# Mutating an antibody Fv against a DUF4325 protein

The target is a DUF4325 domain-containing protein from an uncultured Bacteroides species: MKTIRLTQAHRGPNSTMFTGRKQGYQVREELKLNQCDKDREEYEISVPEGTTSFNPSFFLGLFYESICNLGGIDNFHEKYKITFEDEDPEVIKCLKEDIADNERQAVIEYNNRK

The starting binder is an antibody Fv: VH: QVQLVQSGAEVKKPGSSVKVSCKASGYSIFNSSMHWVRQAPGQGLEWIGYIHLYYGKTEYNQKFKDKATITADESTNTAYMELSSLRSEDTAVYYCARRYQGLAYWGQGTLVTVSS VL: DIQMTQSPSTLSASVGDRVTITCSASSSINNVHWYQQKPGKAPKLLIYTTDILESGVPARFSGSGSGTEFTLTISSLQPDDFATYYCHQANYLPWTFGQGTKVEVK

Co-folded model of the target and the binder:
């Protein structure tokens, strides 16, 4: 399993939040996720320490195309495992809830395509 | 090298249950979903369901929801599928398979024969 | 449920023939996987994600398609290729296989 690290630069200056669908897509292009989607590797996506929120628009910009390319949320989970560098259990809990909510929104969009 | 070794063939009476094992080597079953697929004699393939231990997730084809129970034990690197209330139409070869984009690695299959 | 229908169900061919097997989905999907199965053996993954060859699969195998229509092509059939072929969608639960295409000696 290879690691792709999200950074504070991907959040923007002085931000603790990942926001913006355009910003998510720009990070997707920087990380070359279209190429990653097609290869035989599995990836850990690490969320940097100090993150307080992972917004649905950013998640969709970053990962929705991967969910489509891979053919659904279950395939996305096989390919990408999101992990958290923060050590505070309450921060991790909140971020896991954000990711779960974001994934539910992505699944709704994905299922409406058929 | 990845290998999946299943338990041996079973002959069962209607109404009984069977538990098929699938021992994995060459990778950890914690990190990949393990799938179960059946093939009745002379028939095609049917997906039963999967377990993914990392996500704590089990999914079933609705057809098998009340028939099959899928579990796994990380400490022994072994997946299991239990079939309950067996009937003659449950006679089939049952495969475990590791997902690695497609179902890339398959066990050798376990024939379950249900007869009176 | 997404139904996968393969055509033909049985195909008689000779060594050297170009073989094409089609797989139709009942609604639009993103990709399919293709498997080969010989009698008494487990299925073997040939092609994943529509067009990517699994390691060790000969280059005479290829896949293509999108939406509801997908194909597996064997450019020059070899003796080892007489088998049953299955398409598989894993895009929407429940995951479903085509009914199979048997490629047999003419």
């Amino acid at each position: 399993m290879k690691t792709i690290r999200l950074t504070q630069a991907h959040r923007g200056p002085n931000s603790t939040m990942f926001t913006g669908r355009k910003q998510g897509y720009q990070v997707r292009e920087e990380l070359k996720l279209n190429q990653c989607d097609k290869d035989r590797e599995e990836y850990e996506i690490s969320v940097p320490e100090g993150t307080t929120s992972f917004n649905p628009s950013f998640f969709l910009g970053l990962f929705y195309e991967s969910i489509c390319n891979l053919g659904g949320i279950d395939n996305f989970h096989e390919k990408y495992k999101i992990t958290f560098e923060d050590e505070d259990p309450e921060v991790i809990k909140c971020l896991k809830e954000d990711i779960a909510d974001n994934e539910r929104q992505a699944v709704i969009e994905y299922n409406n395509r058929k | 090298q990845v290998q999946l070794v299943q338990s041996g063939a079973e002959v069962k009476k209607p109404g009984s249950s069977v538990k098929v094992s699938c021992k994995a080597s060459g990778y950890s079953i914690f990190n990949s979903s393990m799938h179960w697929v059946r093939q009745a004699p002379g028939q095609g393939l049917e997906w039963i369901g999967y377990i993914h231990l990392y996500y704590g997730k089990t999914e079933y084809n609705q057809k098998f929801k009340d028939k099959a129970t899928i579990t796994a034990d990380e400490s022994t690197n072994t997946a299991y599928m239990e079939l309950s209330s067996l009937r003659s139409e449950d006679t089939a070869v049952y495969y475990c398979a590791r997902r690695y984009q497609g179902l890339a690695y398959w066990g050798q299959g376990t024939l379950v024969t249900v007869s009176s | 449920d997404i139904q996968m229908t393969q055509s033909p169900s049985t195909l008689s061919a000779s060594v050297g023939d170009r073989v094409t097997i089609t797989c139709s989905a009942s609604s639009s999907i993103n990709n399919v996987h293709w498997y080969q199965q010989k009698p008494g053996k487990a299925p073997k993954l040939l092609i994943y994600t529509t067009d990517i060859l699994e390691s060790g699969v000969p280059a005479r195998f290829s896949g293509s398609g999108s939406g509801t229509e997908f194909t597996l092509t064997i450019s020059s059939l070899q003796p080892d290729d007489f088998a049953t072929y299955y398409c598989h969608q894993a895009n929407y639960l429940p995951w479903t296989f085509g009914q199979g295409t048997k490629v047999e000696v003419k």

Binder residues carry H: for the heavy chain or L: for the light chain, and target residues have no prefix. Numbering runs sequentially along each chain and follows no antibody scheme.

The site is rich in charged side chains. One stretch presents D39, R40 and E42. Another runs from C68 through a loop at G71 to the helical residues D74, N75, H77 and E78, then to K81 on a strand. Y110 and K114 lie near the C-terminus.

All structures and binding effects here are computed estimates that only experiments could confirm. Each mutant is made from, and compared with, the working design, meaning the best so far, and only a predicted improvement is carried forward.

## L:A90P

Does L:A90P give the target a stronger partner than the starting design? No, a weaker one is predicted. In CDR-L3, the alanine backbone hydrogen-bonds to N75. Proline restricts backbone geometry and may disturb that arrangement, but the mutant cannot be placed reliably on the target, so its contacts are unknown.

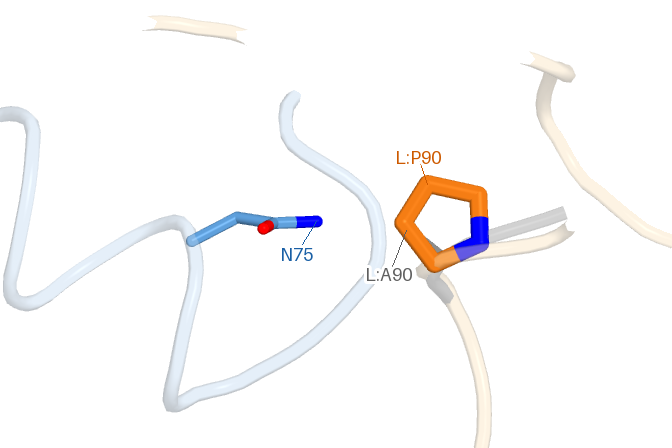
L:A90P beside N75, with the old side chain gray, the new one orange and the target's residues blue. Only one of the repeated predictions is pictured each time, with dashes for its possible hydrogen bonds; the discussion ignores those that don't recur across predictions.

## H:R99L

Can you tell whether H:R99L improves affinity? Yes, predicted affinity improves greatly. The CDR-H3 arginine hydrogen-bonds to N75 and lies against N75 and E78, whereas leucine keeps only the E78 contact. Elsewhere, H:S32 gains a hydrogen bond to E78 and H:R98 a salt bridge to E42, while H:Y55 loses its bond to the H77 backbone.

A compact nonpolar side chain may fit here better than a long polar one, letting its neighbours settle. H:R99L joins the working design.

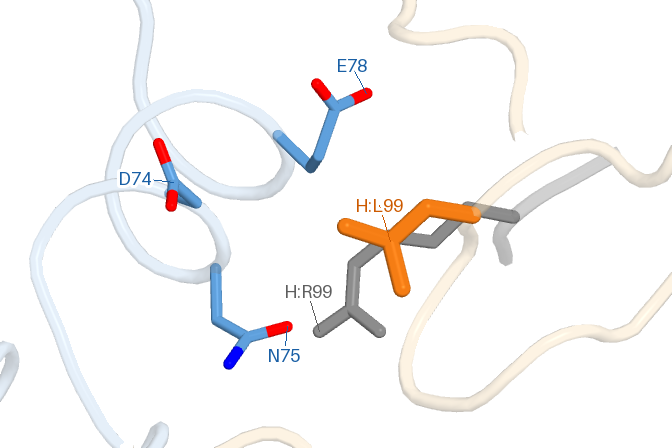
H:R99L with D74, N75 and E78.

## H:Y50K

Does H:Y50K weaken or strengthen the association? It weakens it in the model. This CDR-H2 tyrosine rests against D74 and hydrogen-bonds to it. Lysine stays in contact and forms a salt bridge, and H:L99 now touches D74, but H:N31 loses its backbone bond to K81. Since H:K57 already pairs with D74, another positive charge may be poor compensation for the ring.

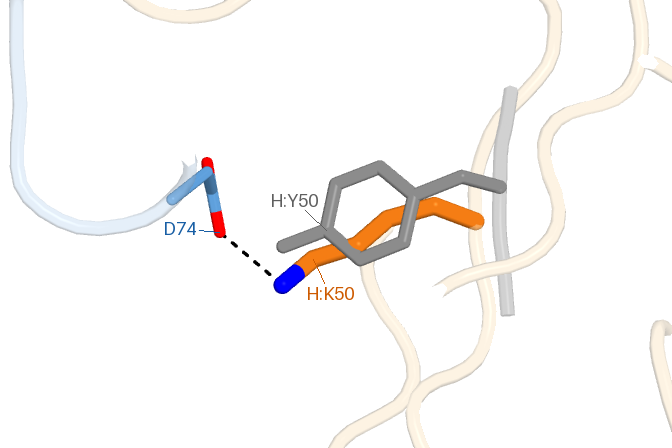
H:Y50K beside D74.

## H:L99Y

Does H:L99Y make the antibody bind better? No, it is predicted to bind worse. Tyrosine trades leucine's contact with E78 for packing and a hydrogen bond at N75. H:Y55 regains its bond to the H77 backbone, and H:S32 loses its bond to E78. This resembles the arginine arrangement, suggesting again that the shorter, nonpolar residue fits better.

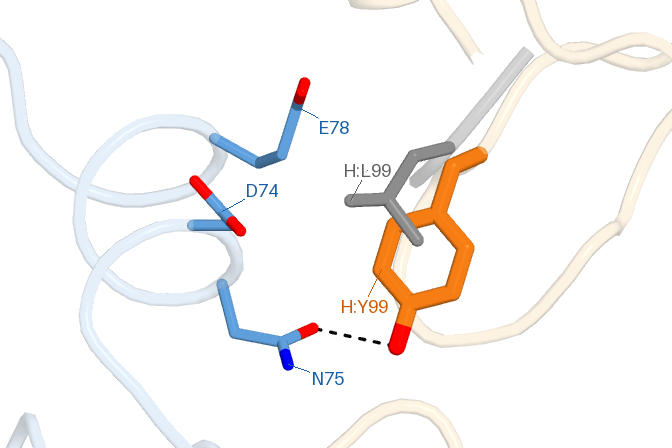
H:L99Y with D74, N75 and E78.

## L:E54Y

Would L:E54Y give the target a stronger partner? No, a far weaker one is expected. The CDR-L2 glutamate forms a salt bridge with R40, which tyrosine hardly reaches. The backbone bonds from H:Y100 to R40 and H:N31 to K81 also go, as does the H:R98 bridge to E42. The negative charge probably helps position R40 for both chains.

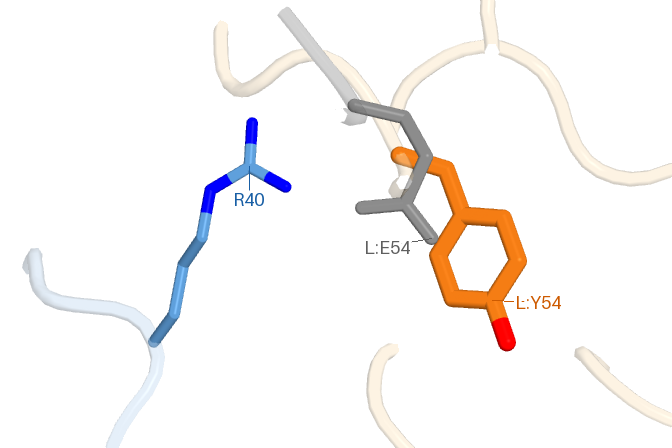
L:E54Y beside R40.

## L:N91W

Would you expect L:N91W to improve affinity? No, computed affinity drops sharply. This CDR-L3 asparagine sits against G71, and its backbone hydrogen-bonds to Y110. The mutant yields no trustworthy bound structure, so we can only suppose that an indole cannot reproduce the fit of the small, neutral amide.

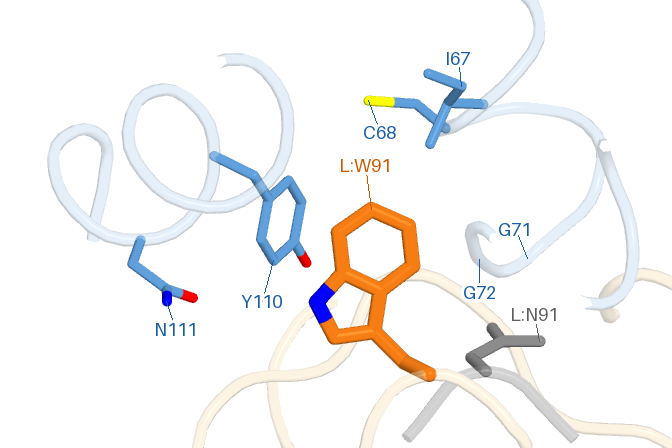
L:N91W with nearby target residues, including C68, G71 and Y110.

## L:Y48E

Does L:Y48E loosen or tighten the association? It loosens it greatly, by prediction. This framework tyrosine lies against R40, and glutamate substitutes a salt bridge. H:Y100, however, loses its hydrogen bonds with R40, while H:N31 now bonds to K81 through its side chain instead of its backbone. The ring may give R40 a supporting surface that charge cannot replace.

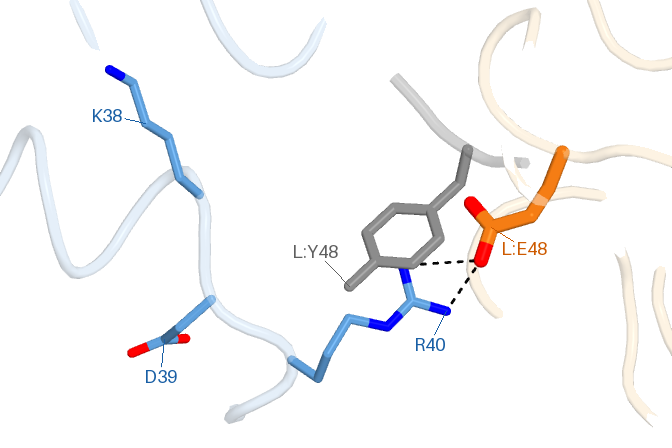
L:Y48E with K38, D39 and R40.

## L:Y48Q

Is binding any better with L:Y48Q? No, modelled binding is worse than in the working design. Glutamine only grazes R40, and H:Q101 loses its backbone bond to that residue. A neutral replacement thus falls short too, which points to the value of aromatic packing here.

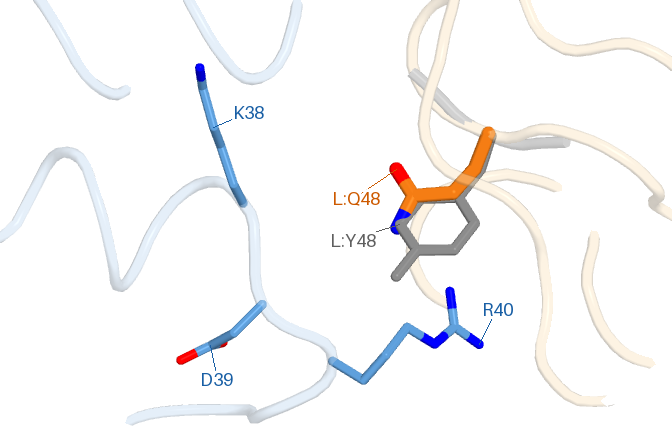
L:Y48Q with K38, D39 and R40.

## L:N91V

Does L:N91V make a stronger partner? No, the prediction is a much weaker one. Valine still touches G71, but the backbone bond to Y110 disappears, along with the H:S32 bond to E78. A branched, nonpolar residue may not support the local geometry that asparagine allows.

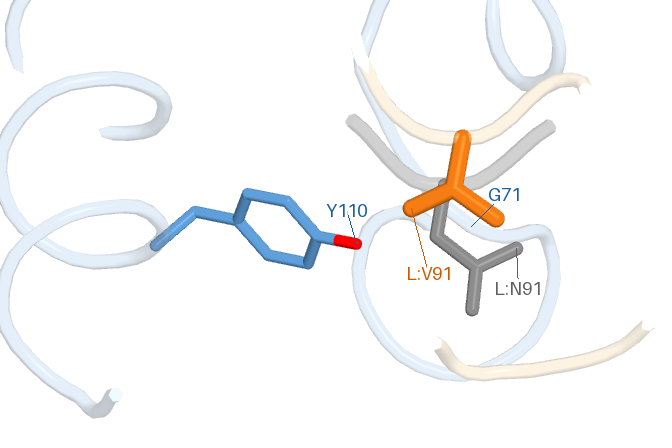
L:N91V with G71 and Y110.

## H:Y55Q

Can you say whether H:Y55Q improves affinity? No, predicted affinity drops. Both tyrosine and glutamine lean on H77 from CDR-H2, so the contacts do not explain the loss. A broad, rigid ring may simply meet histidine better than a flexible amide does.

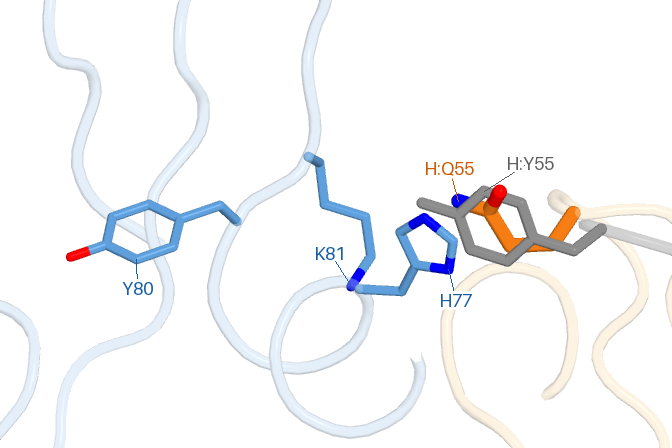
H:Y55Q with H77, Y80 and K81.

## L:E54W

Does L:E54W weaken or strengthen the association? It weakens the computed association severely. Tryptophan gives up the salt bridge and scarcely meets R40. Although L:L53 gains a backbone bond to R40, H:Y100 and H:Q101 lose theirs, and H:Y100 no longer packs there. Both aromatic replacements suggest that this position needs its charge.

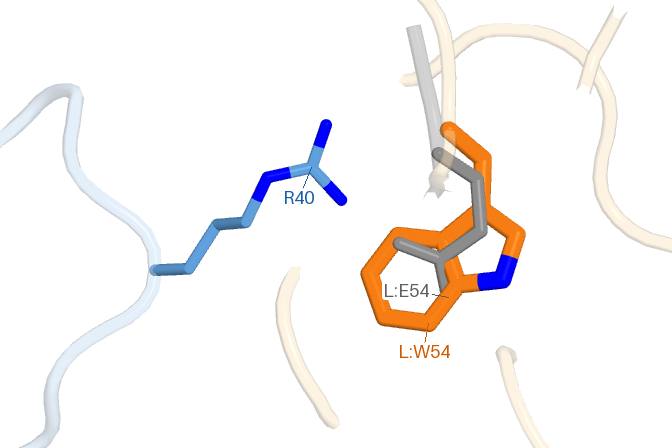
L:E54W beside R40.

## L:Y92W

Does L:Y92W make the antibody bind better? No, it binds worse in the model. The CDR-L3 tyrosine rests on Y110, while tryptophan spreads across Y110, N111 and K114. The contacts offer no clear cause for the decline, but they show that touching more residues need not help.

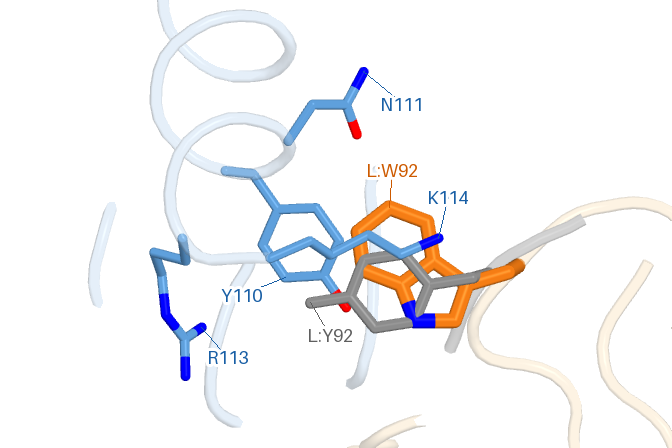
L:Y92W with Y110, N111, R113 and K114.

## L:N91D

Would the target find a stronger partner in L:N91D? No, a far weaker one is predicted. Aspartate preserves both the G71 contact and the backbone bond to Y110, so no lost contact accounts for this. With the shape nearly unchanged, the likely cost is placing a negative charge where a neutral amide fits.

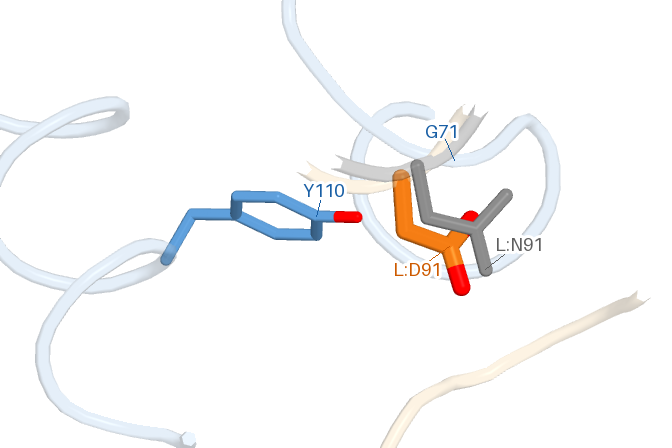
L:N91D with G71 and Y110.

## H:S33Y

Do you think H:S33Y improves affinity? No, computed affinity is about steady. The CDR-H1 serine bonds to E78 through both backbone and side chain. Tyrosine instead hydrogen-bonds to D74 and lies across D74, H77 and E78.

H:Q101 gains a backbone bond to E78 and L:N30 packs against C68, but H:S32 and H:H52 lose their bonds to E78, and H:N31 its backbone bond to K81. Gains and losses appear to cancel, and serine stays.

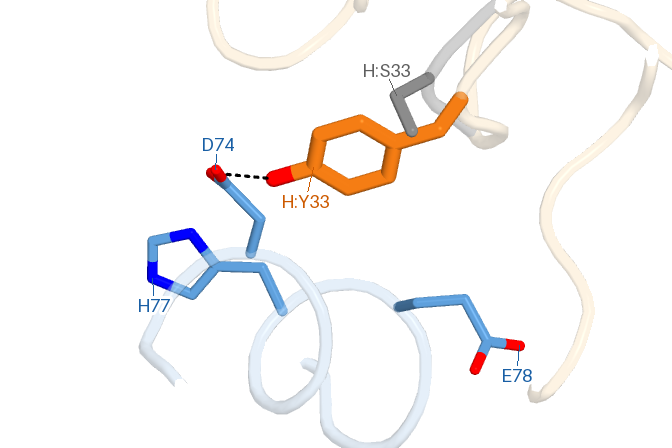
H:S33Y with D74, H77 and E78.

## H:H52M

Does H:H52M weaken or strengthen the association? It strengthens it, by prediction. The CDR-H2 histidine hydrogen-bonds to E78, whereas methionine only brushes H77 and K81. The H:S33 side-chain bond to E78 and the H:R98 bridge to E42 are lost too, so the contacts leave the gain unexplained. Perhaps a flexible, nonpolar residue costs less to shield from water. H:H52M joins the working design.

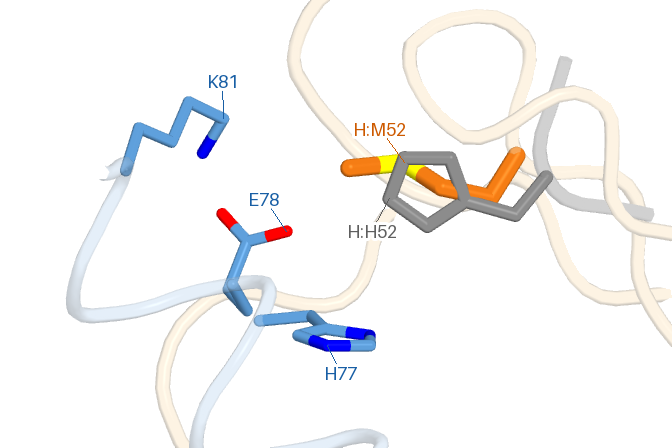
H:H52M with H77, E78 and K81.

## H:A104L

Is binding better with H:A104L? No, it is expected to be worse. Both side chains make only glancing contact with R40 from CDR-H3. H:S33 recovers its bond to E78, while L:N30 loses one to R113. The added bulk brings no new packing, and its cost may be indirect.

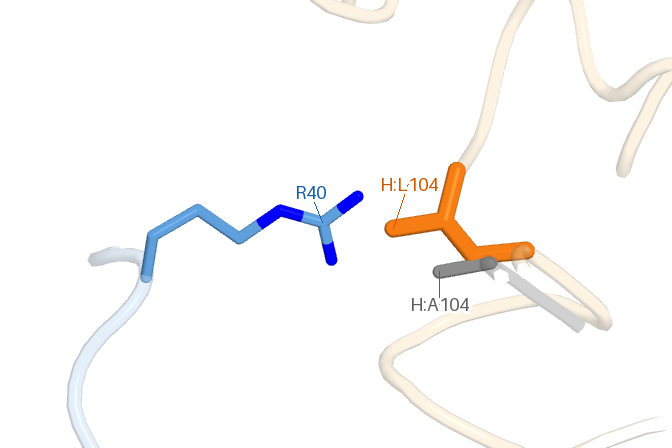
H:A104L near R40.

## L:A90S

Does L:A90S give the target a stronger partner? No, a roughly equivalent one is predicted. Serine keeps the backbone bond to N75 and adds another through its hydroxyl. That bond may only repay the cost of taking the hydroxyl out of water, and the working design keeps alanine.

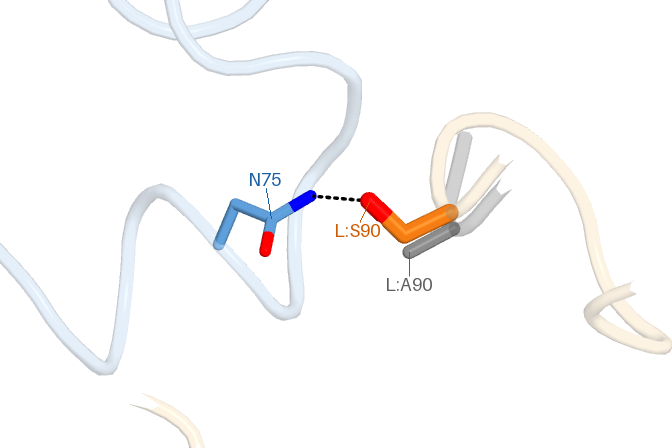
L:A90S beside N75.

## L:Y92F

Can you tell whether L:Y92F improves affinity? No, modelled affinity hardly moves. Phenylalanine lies against Y110 and K114 as tyrosine does in this working design, and L:N30 gains contact with G71. The hydroxyl seems dispensable, but with no clear gain, tyrosine stays.

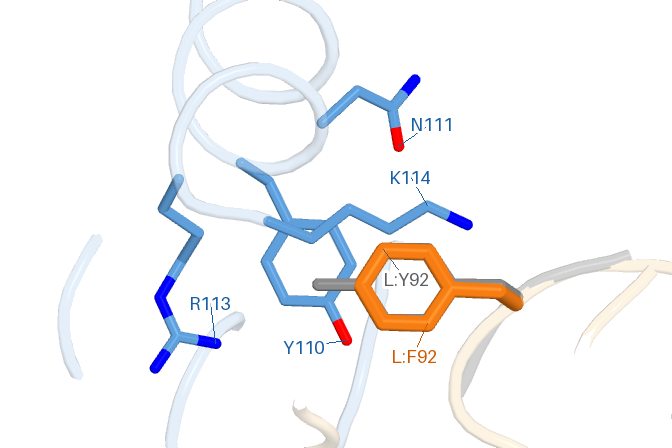
L:Y92F with Y110, N111, R113 and K114.

## What this target wants from a binder

The best design carries H:R99L/H:H52M: VH: QVQLVQSGAEVKKPGSSVKVSCKASGYSIFNSSMHWVRQAPGQGLEWIGYIMLYYGKTEYNQKFKDKATITADESTNTAYMELSSLRSEDTAVYYCARLYQGLAYWGQGTLVTVSS VL: DIQMTQSPSTLSASVGDRVTITCSASSSINNVHWYQQKPGKAPKLLIYTTDILESGVPARFSGSGSGTEFTLTISSLQPDDFATYYCHQANYLPWTFGQGTKVEVK

It is predicted to bind far better than the starting design, and its interface is modelled with confidence.

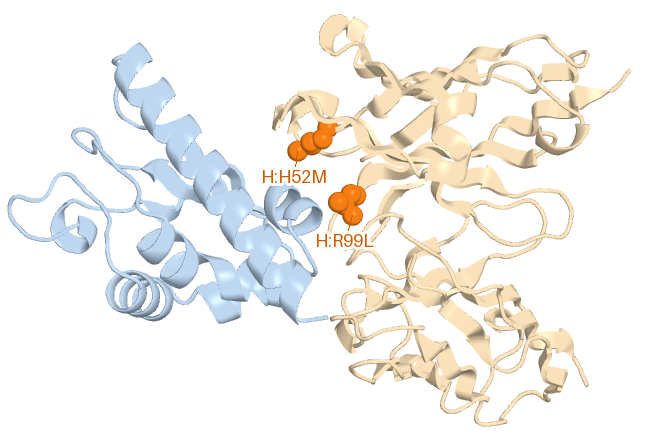
The final complex, with the target pale blue, the binder pale orange and the side chains of H:R99L/H:H52M as orange spheres.

Around R40, the predictions favor an acid at L:54 and an aromatic ring at L:48, alongside the hydrogen bonds of H:Y100 and H:Q101. Near G71 and Y110, they favor asparagine at L:91, tyrosine or phenylalanine at L:92, and alanine or serine at L:90, whose backbone holds N75.

Along the helix from D74 to E78, they favor tyrosines at H:50 and H:55, with medium-sized nonpolar residues nearby: leucine at H:99 and methionine at H:52. H:33 accepts either serine or tyrosine.

They argue against proline at L:90, extra bulk at L:92 or H:104, replacing the L:91 amide, and trading a well-packed tyrosine for a salt bridge. Even on this highly charged surface, an added polar contact is no guarantee of better predicted binding.